# Notebook: a three-helix minibinder against a bacterial azoreductase

One tryptophan stands out at this site. It lies on a helix of the target, FMN-dependent NADPH-azoreductase from Bacteria, among loops rich in proline and tyrosine. The binder is a 73-residue minibinder that meets the site with its first and third helices. Every structure and every binding outcome below came from a structure prediction model; none was measured in a laboratory.

Target sequence: MTSTRVAVLVGSLRADSLNRRLAEGLVASAPEGVELQIVDGLGDLPFYNEDIDGETPPAAAVRLRESVAAADRVLVVTPEYNGTMPAVLNNAIDWLSRPYGAGALVGTPLGVVGVTPTPYGGRWAHADVVRSAGVAGASVIEDVTVSQSALDVDPLTDPEVQERLASAVRRLVDVAPVAA

Starting binder sequence: QSLKEYYEREFYQLVSQFEQLLDDGRPNSEEAERLLEEMREAIERLEKDGFEEAAKTAKKMLAFFERERERQR

In silico complex, binder last:
């Protein structure tokens, strides 16, 4: 049986960051029939510049576009910097939005989760990802969004948090494909 | 805007800056030390002006960052 492939975009780059560790936990606990794979190298993307997006785009942009184009779903796992998504993630969406109307996100179901050390759990960043990825062409599945505070529980181990995240992944995977 | 909302907004800006330092692997830098001191001063202002629940929440955020500094040391 063919697995459903989920490309995971992590808004924080460092391996020891809370959201990267959260994403790695989701990869390790992926349900039967689902393969989550973190897209490496977001930190290697130059800022989007139309002048360098020609016949031979930067290798990091090619890898990003190919990874997302090969995926059945996208899961964004991100903290909140300055009330919005990290710049590296926004830049990744910029690269994925092109070519205009035909970018790698077009029609792809996309969900957003994340954790922050605030009471708000990153909900403003997650709302911005929903809007930005939607404009970039993704089929955003808003009701799978998980904006989790790390203040009163350890989100990496807490059973209720982990079940909410697993449920979000299952619901993202269960969405009917959008016709191309 | 209430004074409480102003202090809470100020504190969340410090939190955002520290969260970025954690994600950059620099929770023990000179910049991180300065931000922790600013957080402590902001908590004192919340307490002095009687915003006890906001101060309690701010203390939880500070304690989280202090534990993360230790974990990454």
């Amino acid at each position: 049986m063919t697995s459903t492939r989920v490309a995971v975009l992590v808004g924080s780059l460092r391996a020891d960051s809370l959201n990267r560790r959260l994403a790695e936990g989701l990869v390790a606990s992926a349900p039967e029939g689902v393969e989550l794979q973190i897209v490496d190298g977001l930190g290697d993307l130059p800022f989007y510049n139309e002048d360098i997006d020609g016949e031979t785009p930067p290798a990091a942009a090619v890898r990003l576009r190919e990874s997302v184009a090969a995926a059945d779903r996208v899961l964004v796992v991100t903290p909140e910097y300055n009330g919005t998504m990290p710049a590296v993630l926004n830049n990744a969406i910029d690269w994925l939005s092109r070519p205009y109307g035909a970018g790698a996100l077009v029609g792809t179901p996309l969900g957003v989760v994340g954790v922050t050390p605030t009471p708000y759990g990153g909900r403003w960043a997650h709302a911005d990802v929903v809007r930005s990825a939607g404009v970039a062409g993704a089929s955003v599945i808003e009701d799978v969004t998980v904006s989790q505070s790390a203040l009163d529980v350890d989100p990496l181990t807490d059973p209720e948090v982990q079940e909410r995240l697993a449920s979000a992944v299952r619901r993202l995977v269960d969405v009917a494909p959008v016709a191309a | 805007q209430s004074l409480k909302e102003y202090y809470e907004r100020e504190f969340y800006q410090l939190v955002s800056q520290f969260e970025q330092l954690l994600d950059d692997g620099r929770p023990n830098s000179e910049e991180a030390e300065r931000l922790l001191e600013e957080m402590r001063e902001a908590i004192e202002r919340l307490e002095k002006d009687g915003f006890e629940e906001a101060a309690k929440t701010a203390k939880k955020m500070l304690a989280f960052f202090e534990r993360e500094r230790e974990r990454q040391r």

The tryptophan is W124. Around it lie target loop residues E80, Y81, N82, P117, T118, P119 and Y120, with the charged residues R14, D16, R21 and D152 further out. In the starting model, binder helix 1 placed Y12 on Y120, E19 on P117, and Q20 and D23 on Y81, while S16 hydrogen-bonded to N82. Helix 3 set F64 and F65 against P117 and M61 against T118, P119 and L151. It also paired K60 with D152 and R71 with D16. Each candidate below edited the best design so far.

## 1. Y12F + E19K

Y12F + E19K in the binder was predicted to weaken binding to the target by a large margin, so the starting design stayed in place. Both positions are on helix 1. Y12 had rested on Y120 of the target and E19 on P117, but the model placed neither F12 nor K19 with confidence. F12 lacks tyrosine's hydroxyl and K19 reverses a charge; with both changed at once, the loss could not be assigned to either.

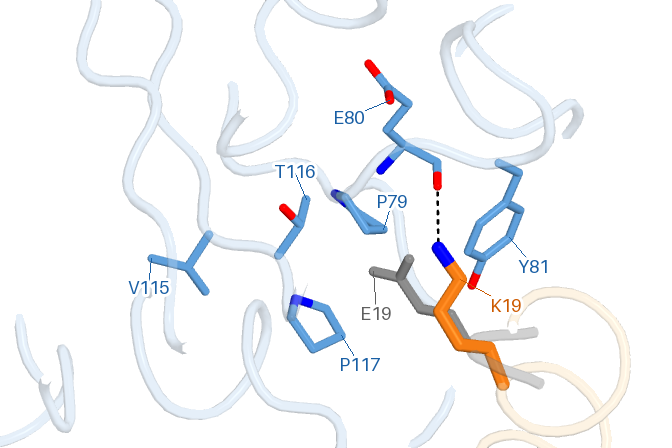
Close-up of the E19K edit, with target residues P79, E80, Y81, V115, T116 and P117. Throughout, dashed lines are the polar contacts of just the one model drawn; the description keeps to bonds found in a majority of the models.

## 2. E68D

Carrying E68D, the binder was predicted to attach to the target less firmly, and the edit was dropped. E68, on helix 3, had made only marginal contact with R21 of the target, and D68 had no reliable placement. Both side chains are acidic, but aspartate is shorter, so a plausible reason is that it reached less well toward the arginine.

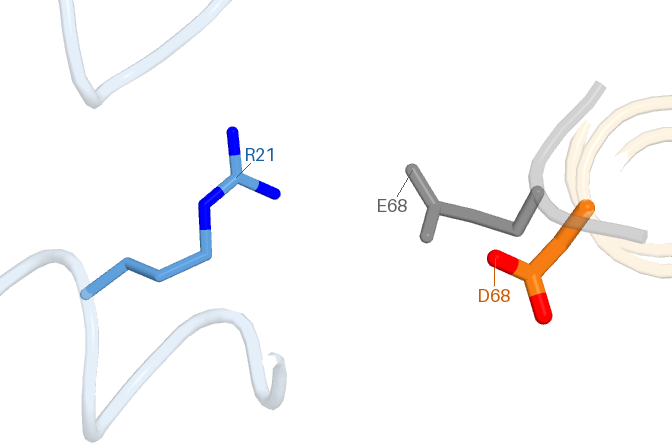
Close-up of the E68D edit, with target residue R21.

## 3. D24N

After D24N, the binder was predicted to show rough parity in affinity with the best design so far, which was kept. D24 sits near the end of helix 1 and only grazed R14 of the target. N24 did the same. The edit removed a negative charge close to an arginine, yet the contact was probably too slight for that to matter much.

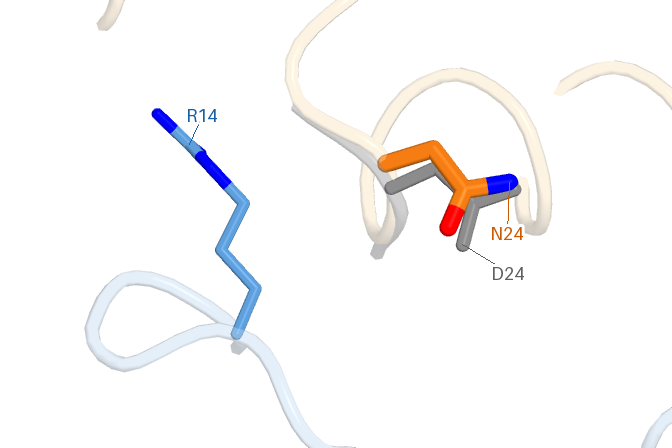
Close-up of the D24N edit, with target residue R14.

## 4. F64S

Relative to the best design so far, F64S seemed to disfavor complex formation strongly in the prediction, and it was not carried forward. F64, on helix 3, had lain against P117 of the target. S64 could not be placed with confidence. Serine is small and polar, so it likely could not replace the greasy surface that the phenyl ring had offered the proline.

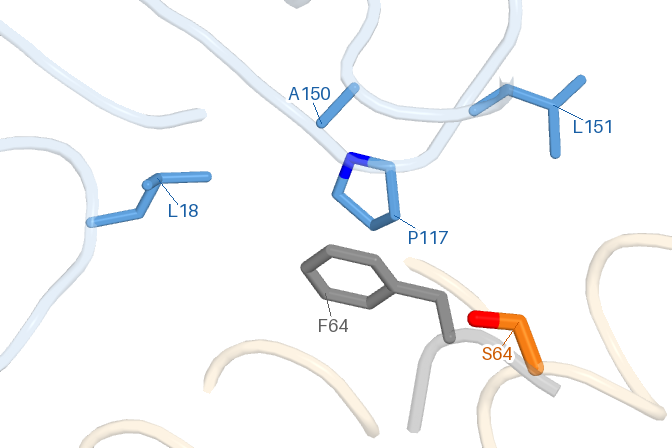
Close-up of the F64S edit, with target residues L18, P117, A150 and L151.

## 5. E19H

Once the E19H variant was adopted, the binder was predicted to bind the target more tightly, and it became the best design so far. H19 kept the helix 1 contact with P117 that E19 had made, and Y12 of the binder now also touched W124. Histidine brings an aromatic ring in place of a carboxylate, which may suit a proline surface better.

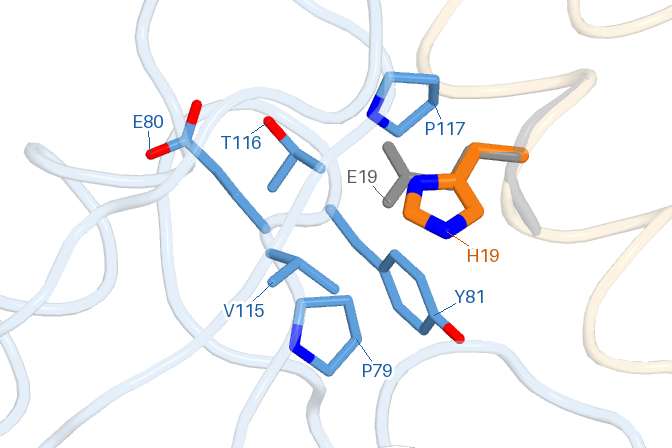
Close-up of the E19H edit, with target residues P79, E80, Y81, V115, T116 and P117.

## 6. F64V

F64V in the binder was predicted to weaken binding to the target severely, so F64 was retained. V64 still met P117 and also reached L151, so nonpolar contact survived at this helix 3 position. Elsewhere, Y12 lost its hydrogen bond to E80 and its contact with W124, picking up P119 instead, and S16 lost its hydrogen bond to N82. Valine is smaller than phenylalanine and has no ring; that lost bulk may have let the neighboring contacts shift.

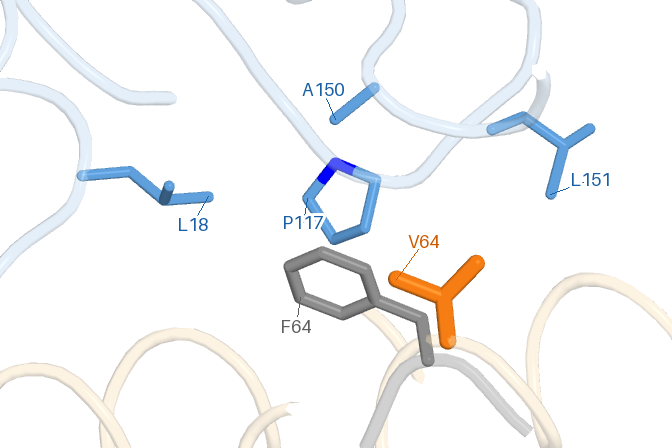
Close-up of the F64V edit, with target residues L18, P117, A150 and L151.

## 7. K56E

Carrying K56E, the binder was predicted to attach to the target with about equal firmness, and the edit was not kept. Neither K56 nor E56, on helix 3, had a lasting contact with the target. The charge reversal therefore probably fell too far from the interface to count. Y12 did lose its contact with W124 in this model, without a clear change in the predicted outcome.

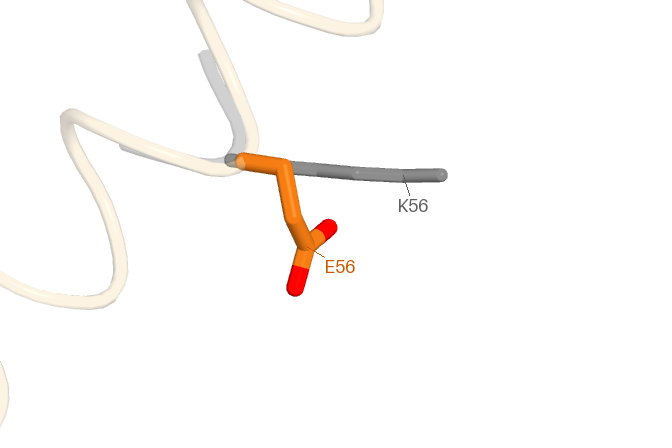
Close-up of the K56E edit, with no target residue near enough to be drawn.

## 8. D23N

After D23N, the binder was predicted to show a large loss in affinity relative to the best design so far, which was left unchanged. D23, on helix 1, had touched S17 and Y81 of the target and hydrogen-bonded to Y81. N23 had no dependable placement. Asparagine is nearly the same size and still polar, so the missing negative charge is the likeliest cause.

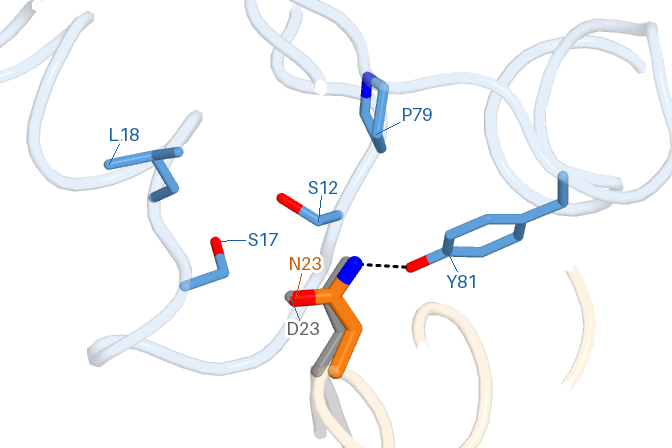
Close-up of the D23N edit, with target residues S12, S17, L18, P79 and Y81.

## 9. V15S + L46I

Relative to the best design so far, V15S + L46I seemed to favor complex formation with the target in the prediction, and both edits were carried forward. V15, on helix 1, had only grazed T118, and S15 made no steady contact. Position 46, on helix 2, had none before or after. S16 even lost a hydrogen bond to N82. The contacts do not explain the gain, and the two edits were not separated.

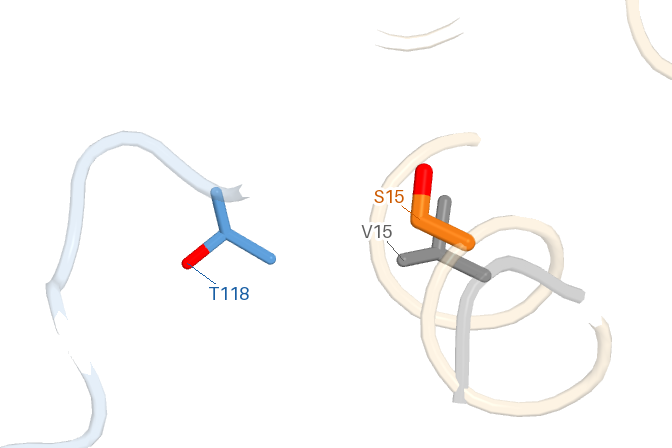
Close-up of the V15S edit, with target residue T118.

## 10. E68Y + R71Q

Once the E68Y + R71Q variant was modelled, the binder was predicted to bind the target much more loosely, and it was rejected. On helix 3, E68 had by now formed a salt bridge with R21 of the target, and R71 one with D16. Y68 instead packed against L18 and hydrogen-bonded to its backbone, while Q71 hydrogen-bonded to R21. The new contacts were real in the model, but two charge pairs had gone, which probably cost more. The share of each edit is unknown.

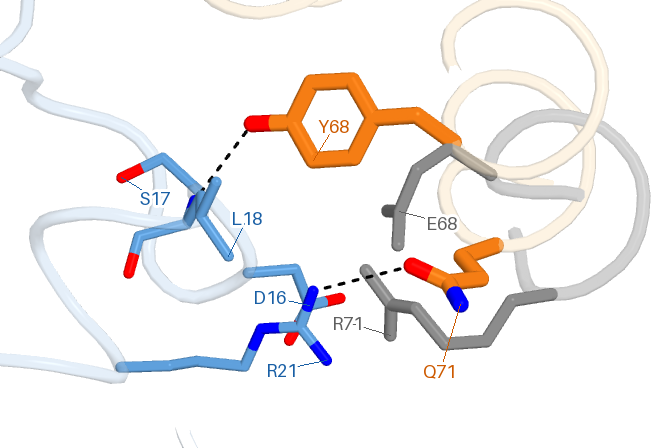
Close-up of the E68Y + R71Q edits, with target residues D16, S17, L18 and R21.

## 11. Y12P + R71K

Y12P + R71K in the binder was predicted to weaken binding to the target heavily, and neither edit was kept. Y12 had hydrogen-bonded to E80 and packed against T118, Y120 and W124; P12 held only Y120. K71 lost the salt bridge with D16, and E68 lost its own with R21. Proline has neither an aromatic ring nor a hydroxyl, which likely accounts for the thinner contact at position 12, though R71K may have contributed to the result.

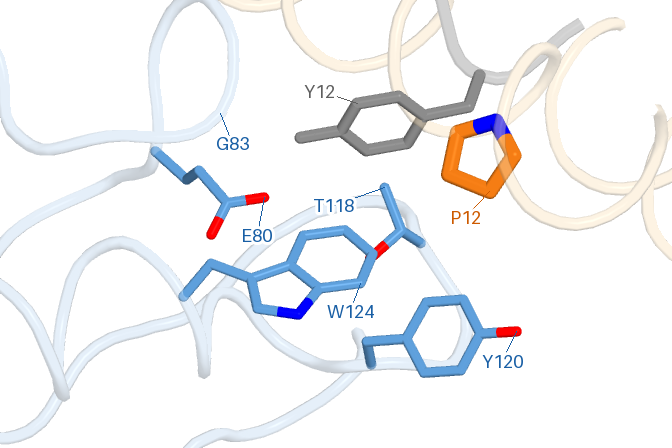
Close-up of the Y12P edit, with target residues E80, G83, T118, Y120 and W124.

## 12. Q20E

Carrying Q20E, the binder was predicted to attach to the target about as firmly as before, so Q20 was kept. On helix 1, E20 still lay against Y81 but gave up the hydrogen bond to N82 that Q20 had made. H19 gained a contact with T116. The retained packing on the tyrosine may be why the added charge made little difference.

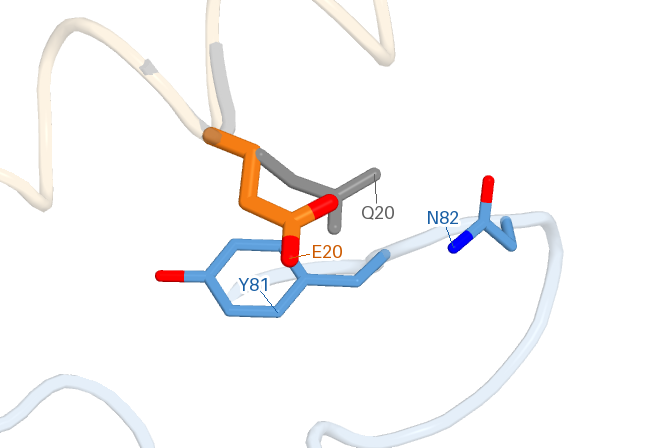
Close-up of the Q20E edit, with target residues Y81 and N82.

## 13. F11M

After F11M, the binder was predicted to show a gain in affinity over the best design so far, and it took that place. Neither F11 nor M11, on helix 1, had a steady contact with the target. The one recorded change was at S15, which now hydrogen-bonded to the backbone of P117. That polar contact may have helped, but nothing at position 11 itself explains the gain.

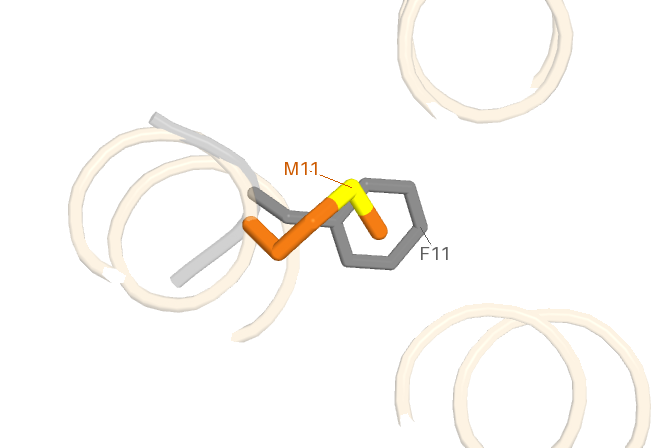
Close-up of the F11M edit, with no target residue near enough to be drawn.

## 14. F65H + R67K

Relative to the best design so far, F65H + R67K seemed to favor complex formation with the target in the prediction, and both edits were carried forward. H65, on helix 3, kept the contact with P117 that F65 had made; position 67 touched nothing steadily in either form. S16 exchanged a hydrogen bond to the backbone of N82 for one to the backbone of E80, and Q20 lost its bond to N82. Histidine is aromatic like phenylalanine but more polar, which may suit this spot, although R67K was never tested apart.

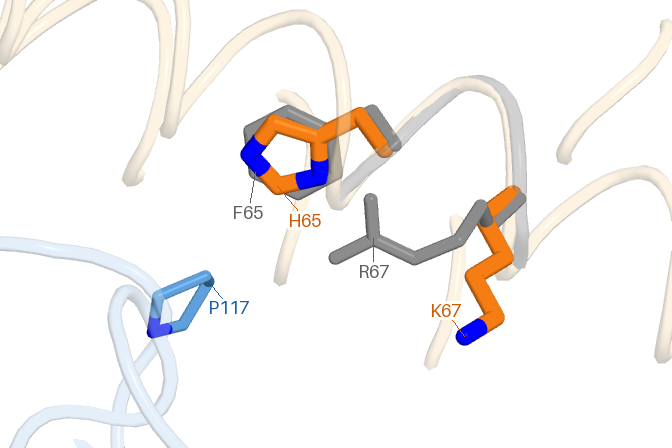
Close-up of the F65H + R67K edits, with target residue P117.

## 15. S16V + R71K

Once the S16V + R71K variant was modelled, the binder was predicted to bind the target more loosely, and the best design so far stood. V16, on helix 1, packed against Y81 but could not make the hydrogen bond S16 had formed to the backbone of E80. K71, on helix 3, lost the pairing with D16 and was left near the like-charged R21. Lost polar contacts are a reasonable explanation, but the two edits cannot be told apart.

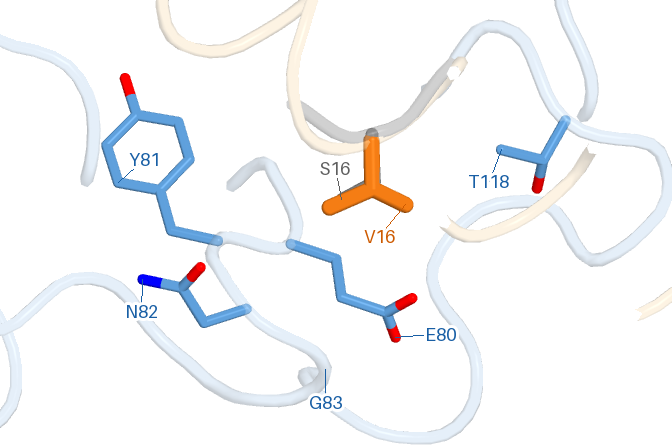
Close-up of the S16V edit, with target residues E80, Y81, N82, G83 and T118.

## The final design

The overall best was the design from candidate 14, carrying E19H, V15S + L46I, F11M and F65H + R67K. It was predicted to bind far better than the start, with a confidently modelled interface.

Final binder sequence: QSLKEYYEREMYQLSSQFHQLLDDGRPNSEEAERLLEEMREAIERIEKDGFEEAAKTAKKMLAFHEKERERQR

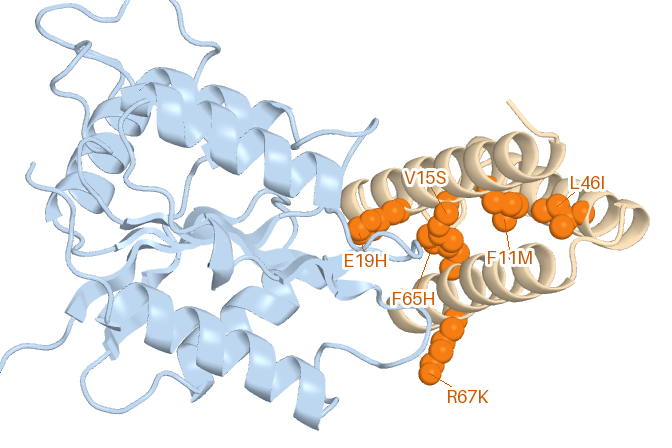
The whole final complex, target in pale blue and binder in pale orange, with the side chains that differ from the start as orange spheres.

## What this target wants from a binder

The predictions favor a binder that covers P117 with rings. Position 64 wants phenylalanine: serine and valine, each tried alone, both fell far behind. Histidine did better than glutamate at 19, and it was also accepted at 65, there alongside R67K.

Near E80, Y120 and W124, tyrosine at 12 is favored, though both of its replacements were tried with a second edit. Next to it, a small polar residue at 16 seems preferable to valine, with the same caution.

Charge matters at the edges. D23 should keep its negative charge beside Y81. E68 suits R21, and even the shorter aspartate was predicted to be worse. R71 appears to suit D16, but its replacements were never tested alone. K60 pairs with D152, while T57 and M61 cover P119; these three were never varied, so their value is inferred from contacts only.

The things to avoid are small side chains at 64, a neutral one at 23, and the loss of acid at 68. Positions 20, 24 and 56 tolerated the single edits tried. The gains that came with edits at 11, 15 and 46 are a reminder that contacts alone do not account for every prediction.